Researcher: The target is a LuxR family regulatory protein from Thermoflexibacter ruber, possibly a single domain of it: MKYLELTREEIHIFKILVENPTKTNEEIGAELIRSPHTIAAHVRSILSKLDLKSRYELLSYALKNGLYAVKGKSGEASGEWSGI

The starting antibody Fv, with heavy chain (HC) and light chain (LC) each numbered sequentially, is: VH: EVKLHQSGAELVNPGASVKISCKAPGYGFLLDLIEWVKQRPGHGLEWIGEILLFGGSTNYNEKFKDKATFTADTSSNTAYMQLSSLTSDDSAVYYCAKDNPVYWGQGTTVTVSS VL: DIELTQSPSSMYASLGERVTITCKASQDILHYLNWFQQKPGKSPKTLIYHSIYLKDGVPSRFSGSGSGQDYSLIISSLEFEDMGIYYCLQYGSNPITFGGGTKLELK

In silico complex, binder last:
């Protein structure tokens, strides 16, 4: 499970990108009080660790691995989206 | 609001073990480090360690590596902490928390009888 | 381990007063700092995360500031419900560490 290699900060940035896929490194840097260059380095590290080519694959990666689930029946997690 | 639900209070004998549960939400972003924290009067708050809920990767505070053991059940989104070889020094309120941590469980009081 | 030193350890303040609580880290923690309140017998309630962000549901009279090693929690106009103990924590380096707390009491 490649996501086991993510650091605490990488998990945080991963969450931001899963929830806000179009947020720029500049916007993330402003949010975390970090330079855009620092954010870019973390994003490259995340993509390298997850063997992904693009940040836009992060949401689908999270869904495929059960790392993100839509609120469903009585807190049940599922592999299917009901609201997209 | 994110809610973490911990198991109930424990009254246990010295030398025994106790296992505390922490149930996280089964929706939204689920890849989280679940933090475990000890609180005693006169000792402040102490970080025990963390477990990555999905996959079970752990980091322990060196002070607690021989006291606490973390496990997780991803199907129920539940993290567990087992405390072993209990002494009176282990009597405390134990919290689970997540999101660096921002969200806290309600706490579990462990009382080690004499 | 990163030590967090809170000041003051306790204080009395009047309703409507501006209150400032400080947290000094033994090294740069890069804004990886949260503030939380704890009332007797209750679990921690996060007020500010990542040094400056107000958690949802927390009154706007609370704010955070600082950088590097020096961070502050500010209550712009003290309310009766603000009595309790305030803590900082840092999550920039393991182990996560906590300040010693600041007890805030009504004058």
């Amino acid at each position: 499970m490649k996501y086991l290699e993510l650091t605490r900060e990488e998990i945080h940035i991963f969450k931001i990108l899963v929830e806000n896929p179009t947020k720029t490194n500049e916007e993330i840097g402003a949010e975390l009080i970090r330079s855009p260059h620092t954010i870019a380095a973390h994003v490259r590290s995340i993509l390298s660790k997850l063997d992904l080519k693009s940040r836009y694959e992060l949401l689908s990666y999270a869904l495929k691995n059960g790392l993100y689930a839509v609120k469903g029946k009585s807190g049940e997690a599922s592999g299917e989206w009901s609201g997209i | 609001e994110v809610k973490l639900h911990q198991s109930g209070a424990e009254l246990v004998n010295p030398g025994a073990s106790v296992k505390i549960s922490c149930k996280a939400p089964g929706y939204g972003f689920l890849l989280d480090l679940i933090e475990w924290v000890k609180q005693r009067p006169g000792h402040g708050l102490e970080w025990i360690g963390e477990i990555l809920l999905f996959g079970g990767s752990t980091n322990y505070n060196e002070k607690f590596k021989d006291k606490a053991t973390f496990t997780a059940d991803t199907s129920s989104n539940t993290a567990y902490m087992q405390l072993s070889s209990l002494t009176s020094d282990d009597s405390a309120v134990y919290y689970c928390a997540k999101d660096n941590p921002v969200y806290w469980g309600q706490g579990t009081t462990v009382t080690v009888s004499s | 381990d990163i030590e967090l030193t809170q000041s003051p350890s306790s204080m009395y303040a009047s309703l409507g007063e501006r209150v400032t609580i400080t947290c000094k880290a033994s090294q740069d923690i890069l804004h990886y700092l949260n503030w939380f309140q704890q009332k007797p017998g209750k679990s921690p309630k996060t007020l500010i995360y990542h040094s400056i962000y107000l958690k949802d549901g927390v009154p706007s009279r609370f704010s955070g500031s600082g950088s590097g090693q020096d961070y502050s929690l500010i209550i712009s106009s003290l309310e009766f419900e603000d009595m309790g103990i305030y803590y900082c924590l840092q999550y920039g380096s393991n182990p996560i560490t906590f300040g010693g707390g600041t007890k805030l009491e009504l004058k």

Modeller: Every structure and binding outcome here is computed, and none is measured.

Researcher: What happens in the first round, with LC L30E+Y32S?

Modeller: The variant is predicted to bind far more weakly than the starting design, which remains the template. LC Tyr32 originally lies against target Glu9 and hydrogen-bonds to it, while LC Leu30 grazes target Arg34. Serine probably cannot match the tyrosine's reach, but the variant cannot be placed reliably, so its contacts are unknown.

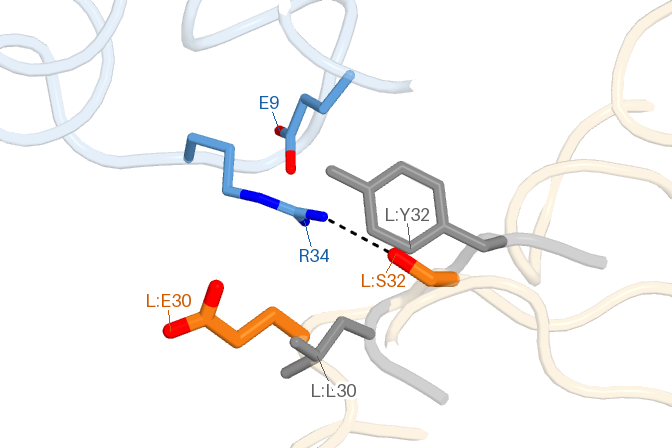
LC L30E+Y32S near target Glu9 and Arg34, with old side chains gray, new ones orange and target residues blue. Here and below, any dashes link polar atoms that lie close in one sampled model; the text counts only contacts that most of the models share.

Researcher: What about LC Y53E?

Modeller: Much weaker binding is predicted. LC Tyr53 rests against target Glu31 and hydrogen-bonds to its backbone. Glutamate removes the ring and its hydroxyl and could repel that acidic neighbor, although there is no trustworthy pose to confirm this.

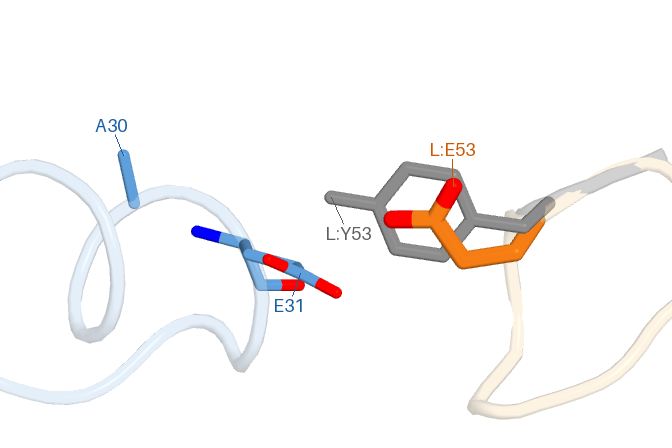
LC Y53E laid onto the template's pose, beside target Ala30 and Glu31.

Researcher: And HC L33F?

Modeller: It is predicted to bind more tightly and becomes the template. Like the leucine, the phenylalanine sits against target Arg8 and Ile11. HC Leu31 and Leu52 now reach Ile11 too, while HC Phe29 loses target Tyr68. The larger ring may help close a hydrophobic cluster around Ile11.

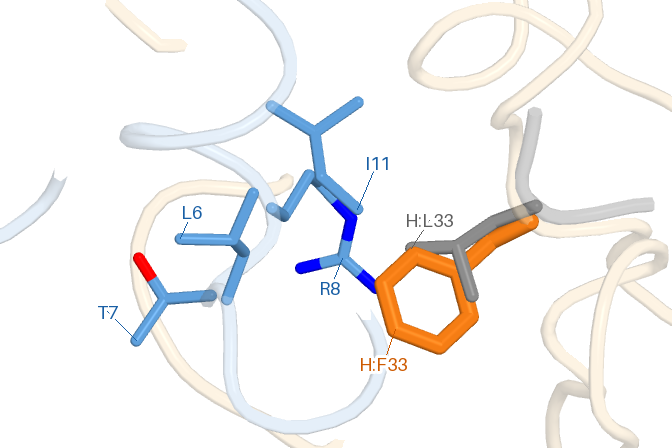
HC L33F with target Leu6, Thr7, Arg8 and Ile11.

Researcher: How does HC Y27D+E50D fare?

Modeller: This pair is expected to bind far more weakly. In the template, HC Tyr27 leans on target Lys71 and HC Glu50 forms a salt bridge with target Arg8. Aspartate lacks the tyrosine's broad surface and is shorter than glutamate. Either could matter, but the new pose is too uncertain to interpret.

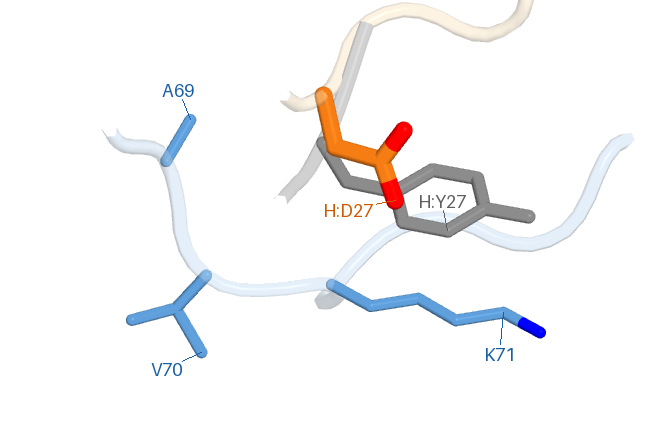
HC Y27D laid onto the template's pose, near target Ala69, Val70 and Lys71.

Researcher: What does LC L30E do alone?

Modeller: Predicted binding is far weaker. Where leucine only skims target Arg34, glutamate lies against it and forms a salt bridge, so the contacts do not explain the loss. The cost of stripping water from the charges is one possibility. The first round's result therefore cannot be pinned on LC Y32S.

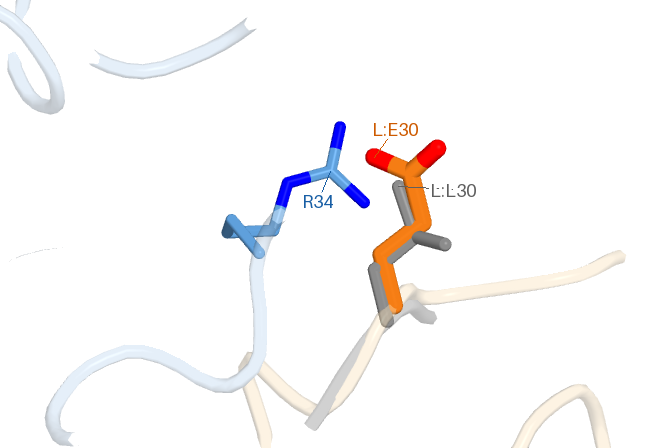
LC L30E beside target Arg34.

Researcher: What comes of HC F33L+S57R?

Modeller: The combination is predicted to bind more tightly and is carried forward as the template. HC Ser57 hardly reaches target Leu4, whereas arginine lies along it and hydrogen-bonds to the backbone of target Leu4 and Leu6. Its long side chain ends in donors well suited to backbone carbonyls. The restored HC Leu33 keeps target Arg8 and Ile11. Elsewhere, HC Leu30 gains target Tyr68, HC Asn100 gains a hydrogen bond to target Arg8, and HC Leu31 loses target Ile11.

Because F33L undoes the earlier mutation, the gain over the starting design belongs to S57R. Whether the reversion itself helps alongside arginine is untested.

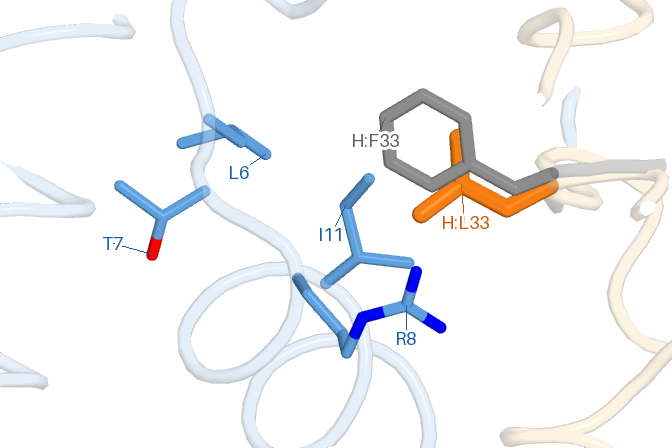
HC F33L with target Leu6, Thr7, Arg8 and Ile11.

Researcher: And LC S51R?

Modeller: That is predicted to bind much more weakly. Serine and arginine both just brush target Ile33, so the added charge finds no evident partner. LC Tyr53 gains a hydrogen bond to the backbone of target Ala30, but HC Leu33 loses target Ile11. The extra bulk may disturb how the Fv sits.

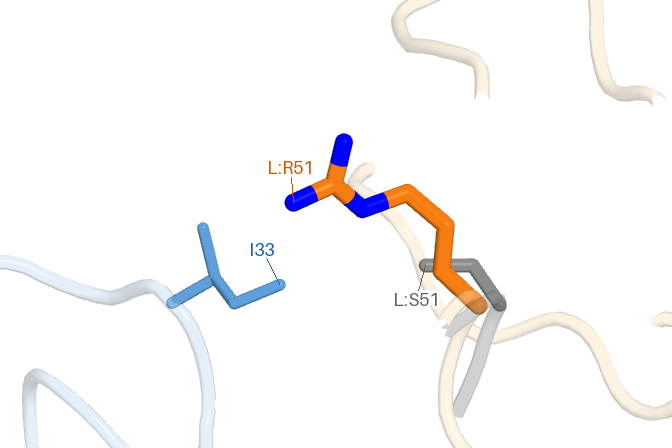
LC S51R beside target Ile33.

Researcher: What is the effect of HC L52F+LC Y53K?

Modeller: Modelled binding weakens sharply. HC Phe52 keeps the leucine's contact with target Leu4 and adds target Ile11, yet HC Leu33 loses Ile11 and HC Arg57 no longer lies against Leu4. LC Lys53 scarcely meets target Glu31, giving up the tyrosine's close fit and hydrogen bond. This round cannot separate the two mutations' effects.

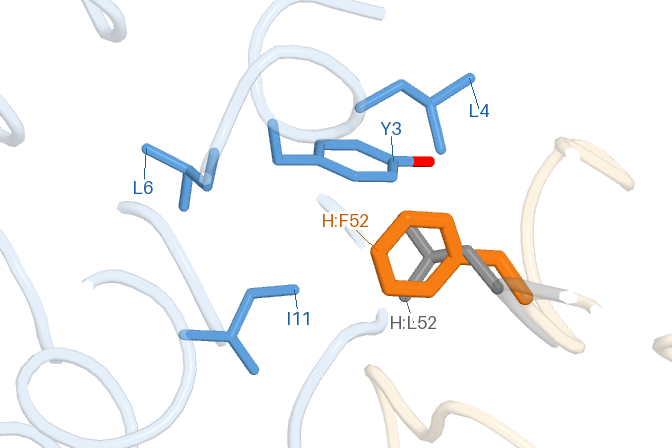
HC L52F among target Tyr3, Leu4, Leu6 and Ile11.

Researcher: How about HC R57S+LC Y53K?

Modeller: The prediction is far weaker binding. Serine gives up the arginine's hydrogen bonds to target Leu4 and Leu6 and merely grazes target Thr7. LC Lys53 trades the tyrosine's hold on target Glu31 for a salt bridge with target Glu26. The pose shifts, and HC Tyr27, Phe29 and Leu30 lose target Lys71, Phe14 and Tyr68, respectively. Releasing backbone anchors on both chains plausibly lets the binder slip.

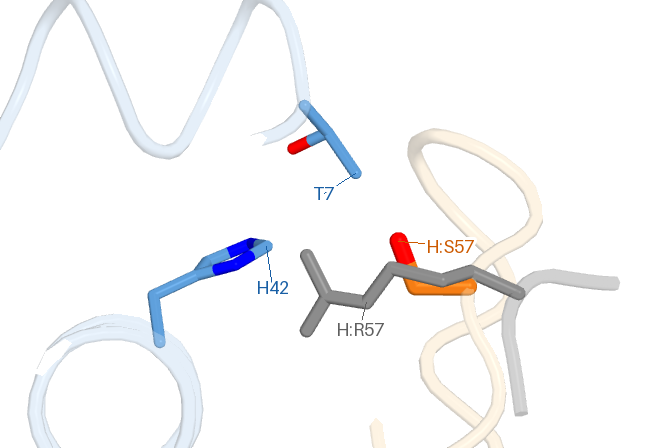
HC R57S near target Thr7 and His42, with the old binder laid onto the new pose.

Researcher: What does HC L31I do?

Modeller: It is predicted to bind more weakly. Leucine nestles against target Tyr3, Phe14 and Leu67, and isoleucine misses Phe14. HC Phe29 also loses Phe14 while gaining target Glu19 and Tyr68, HC Leu30 loses Tyr68, and HC Asp32 gains a salt bridge with target Lys15. Since the side chains are isomers, this hydrophobic patch seems sensitive to shape.

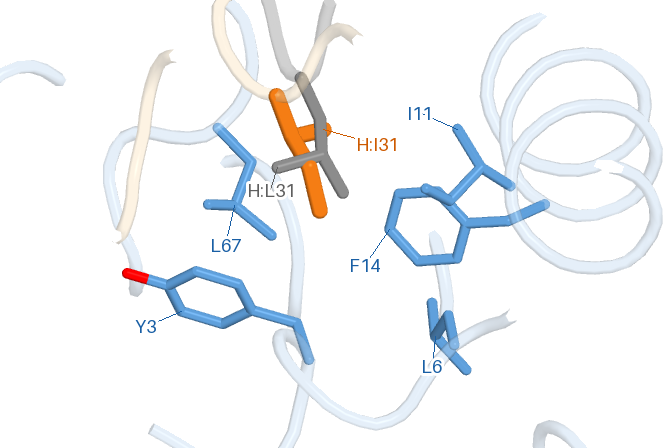
HC L31I among target Tyr3, Ile11, Phe14 and Leu67.

Researcher: And HC G28W?

Modeller: Computed binding is much weaker. The glycine's backbone hydrogen-bonds to that of target Ala69, while tryptophan makes no lasting contact. HC Leu31 and Asp32 gain polar contacts with target Lys15, but HC Phe29 loses target Phe14 and Val18, and HC Leu52 loses target Leu4. Close backbone pairing may depend on glycine's small size or flexibility.

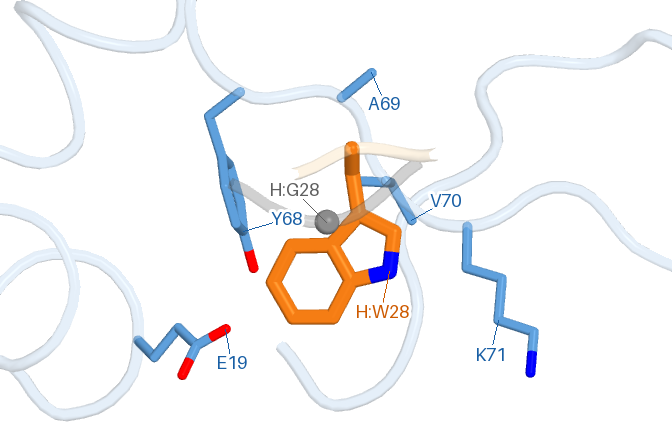
HC G28W near target Glu19, Tyr68, Ala69 and Lys71.

Researcher: What about HC G28E?

Modeller: This too is predicted to bind far more weakly. Glutamate forms a salt bridge with target Lys71, but the backbone bond to target Ala69 disappears. HC Leu31 gains target Ile11 and HC Leu30 loses target Tyr68. Two very different replacements break the same bond, which supports a need for glycine.

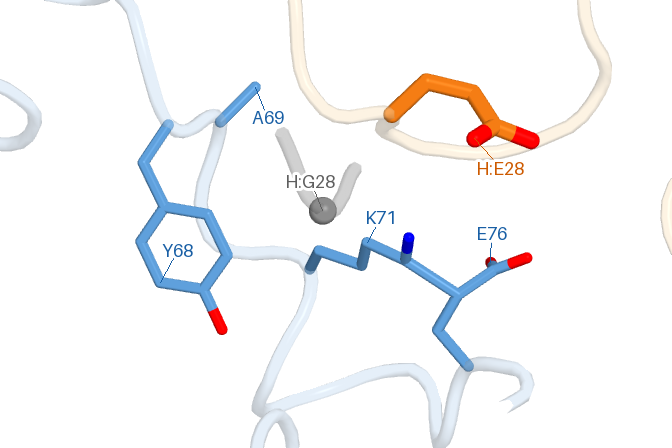
HC G28E near target Tyr68, Ala69, Lys71 and Glu76.

Researcher: How does HC L53V compare?

Modeller: Predicted binding is about unchanged, and the template keeps leucine. Neither side chain touches the target consistently, which probably explains the tolerance. Neighboring HC Phe54 picks up target Gly66 without evident benefit.

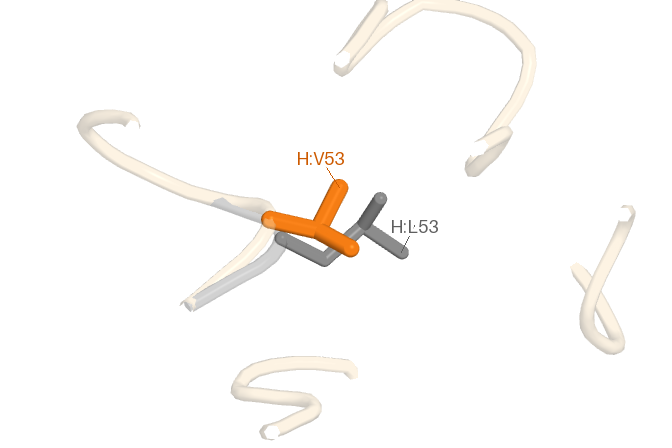
HC L53V, with no target residue close enough to draw.

Researcher: What happens with HC L31F?

Modeller: The variant is expected to bind more weakly. Phenylalanine retains target Tyr3, Phe14 and Leu67, and adds target Ile11 and a backbone hydrogen bond with target Lys15. HC Leu30 again loses target Tyr68. The contacts give no clear explanation, though both replacements suggest that leucine fits best with its neighbors.

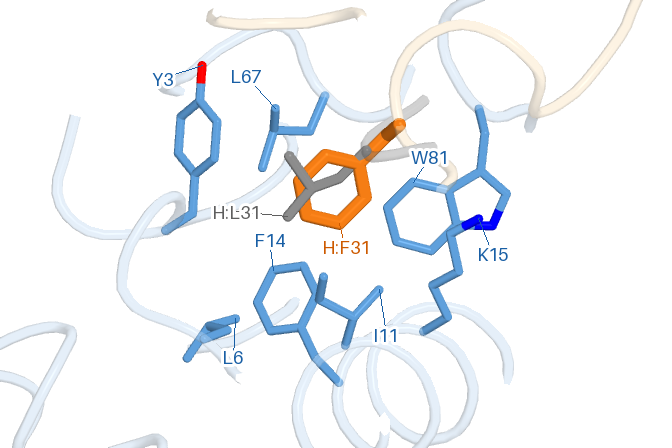
HC L31F among target Tyr3, Ile11, Phe14, Lys15 and Leu67.

Researcher: And HC L52Y+G55A?

Modeller: Together they are predicted to bind much more weakly. HC Tyr52 meets target Ile11 instead of target Leu4, while HC Ala55 settles against Leu4, which glycine only brushed. HC Phe29 swaps target Val18 for Tyr68, and HC Asp32 pairs with target Lys15, but HC Leu30 and Leu33 lose target Tyr68 and Ile11, respectively. Bulk from either mutation may unsettle the hydrophobic cluster.

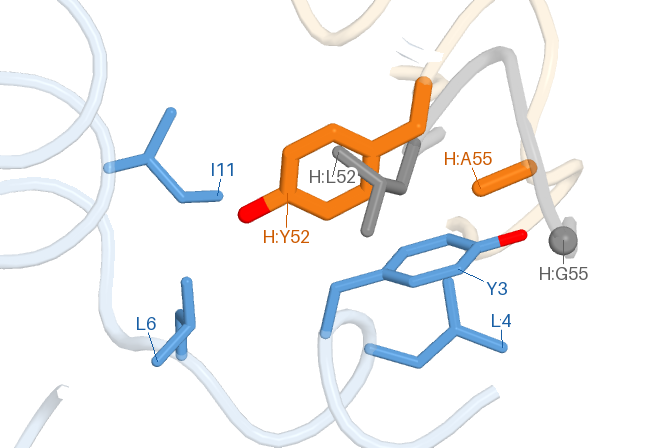
HC L52Y+G55A with target Tyr3, Leu4, Leu6 and Ile11.

Researcher: What of HC G55Y+R57T?

Modeller: Far weaker binding is predicted, and no dependable pose emerges. Threonine is probably too short to reproduce the arginine's bonds to the backbone of target Leu4 and Leu6, and tyrosine may crowd the spot where glycine skims Leu4. Their separate contributions are unknown.

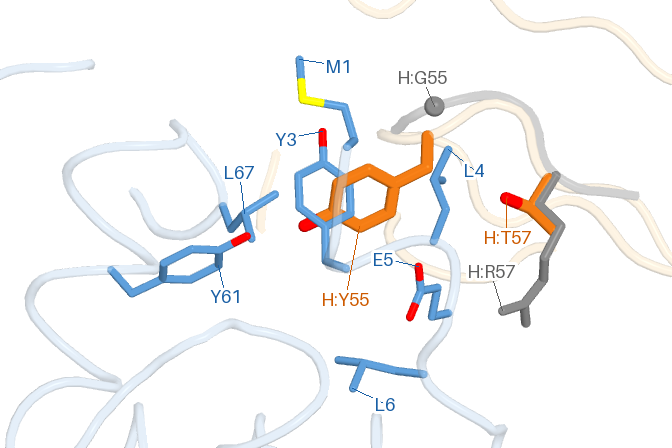
HC G55Y+R57T laid onto the template's pose, near target Tyr3, Leu4, Glu5 and Leu6.

Researcher: Which design is best overall?

Modeller: The template from the sixth round, whose only net mutation is HC S57R. It has a confidently modelled interface and is predicted to bind far more tightly than the start: VH: EVKLHQSGAELVNPGASVKISCKAPGYGFLLDLIEWVKQRPGHGLEWIGEILLFGGRTNYNEKFKDKATFTADTSSNTAYMQLSSLTSDDSAVYYCAKDNPVYWGQGTTVTVSS VL: DIELTQSPSSMYASLGERVTITCKASQDILHYLNWFQQKPGKSPKTLIYHSIYLKDGVPSRFSGSGSGQDYSLIISSLEFEDMGIYYCLQYGSNPITFGGGTKLELK

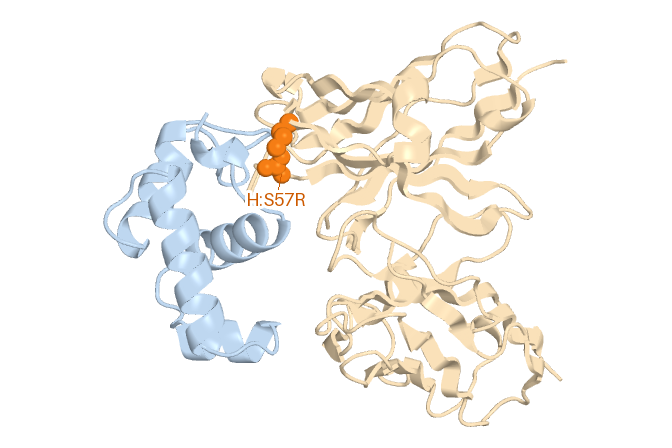
The final complex, with the target pale blue, the binder pale orange and the HC S57R side chain as orange spheres.

Researcher: What does this target want from a binder?

Modeller: The predictions favor hydrogen bonds to its backbone: arginine at HC 57 for target Leu4 and Leu6, glycine at HC 28 for target Ala69, and tyrosine at LC 53 for target Glu31. They also favor well-fitted hydrophobic side chains over target Tyr3, Leu4, Ile11, Phe14 and Leu67, supplied by HC Phe29, Leu30, Leu31, Leu33, Leu52 and Phe54. Leucine is preferred at HC 31, while HC 33 also takes phenylalanine, at least alongside HC Ser57.

The best model keeps acidic HC Glu35 and Glu50 against target Arg8, HC Asp99 against target Lys15, and LC Tyr32 bonded to target Glu9, although none is tested alone. The predictions argue against arginine at LC 51, glutamate at LC 30 and, less certainly, added bulk at HC 52 and 55. They also disfavor giving up a backbone hydrogen bond for a new salt bridge.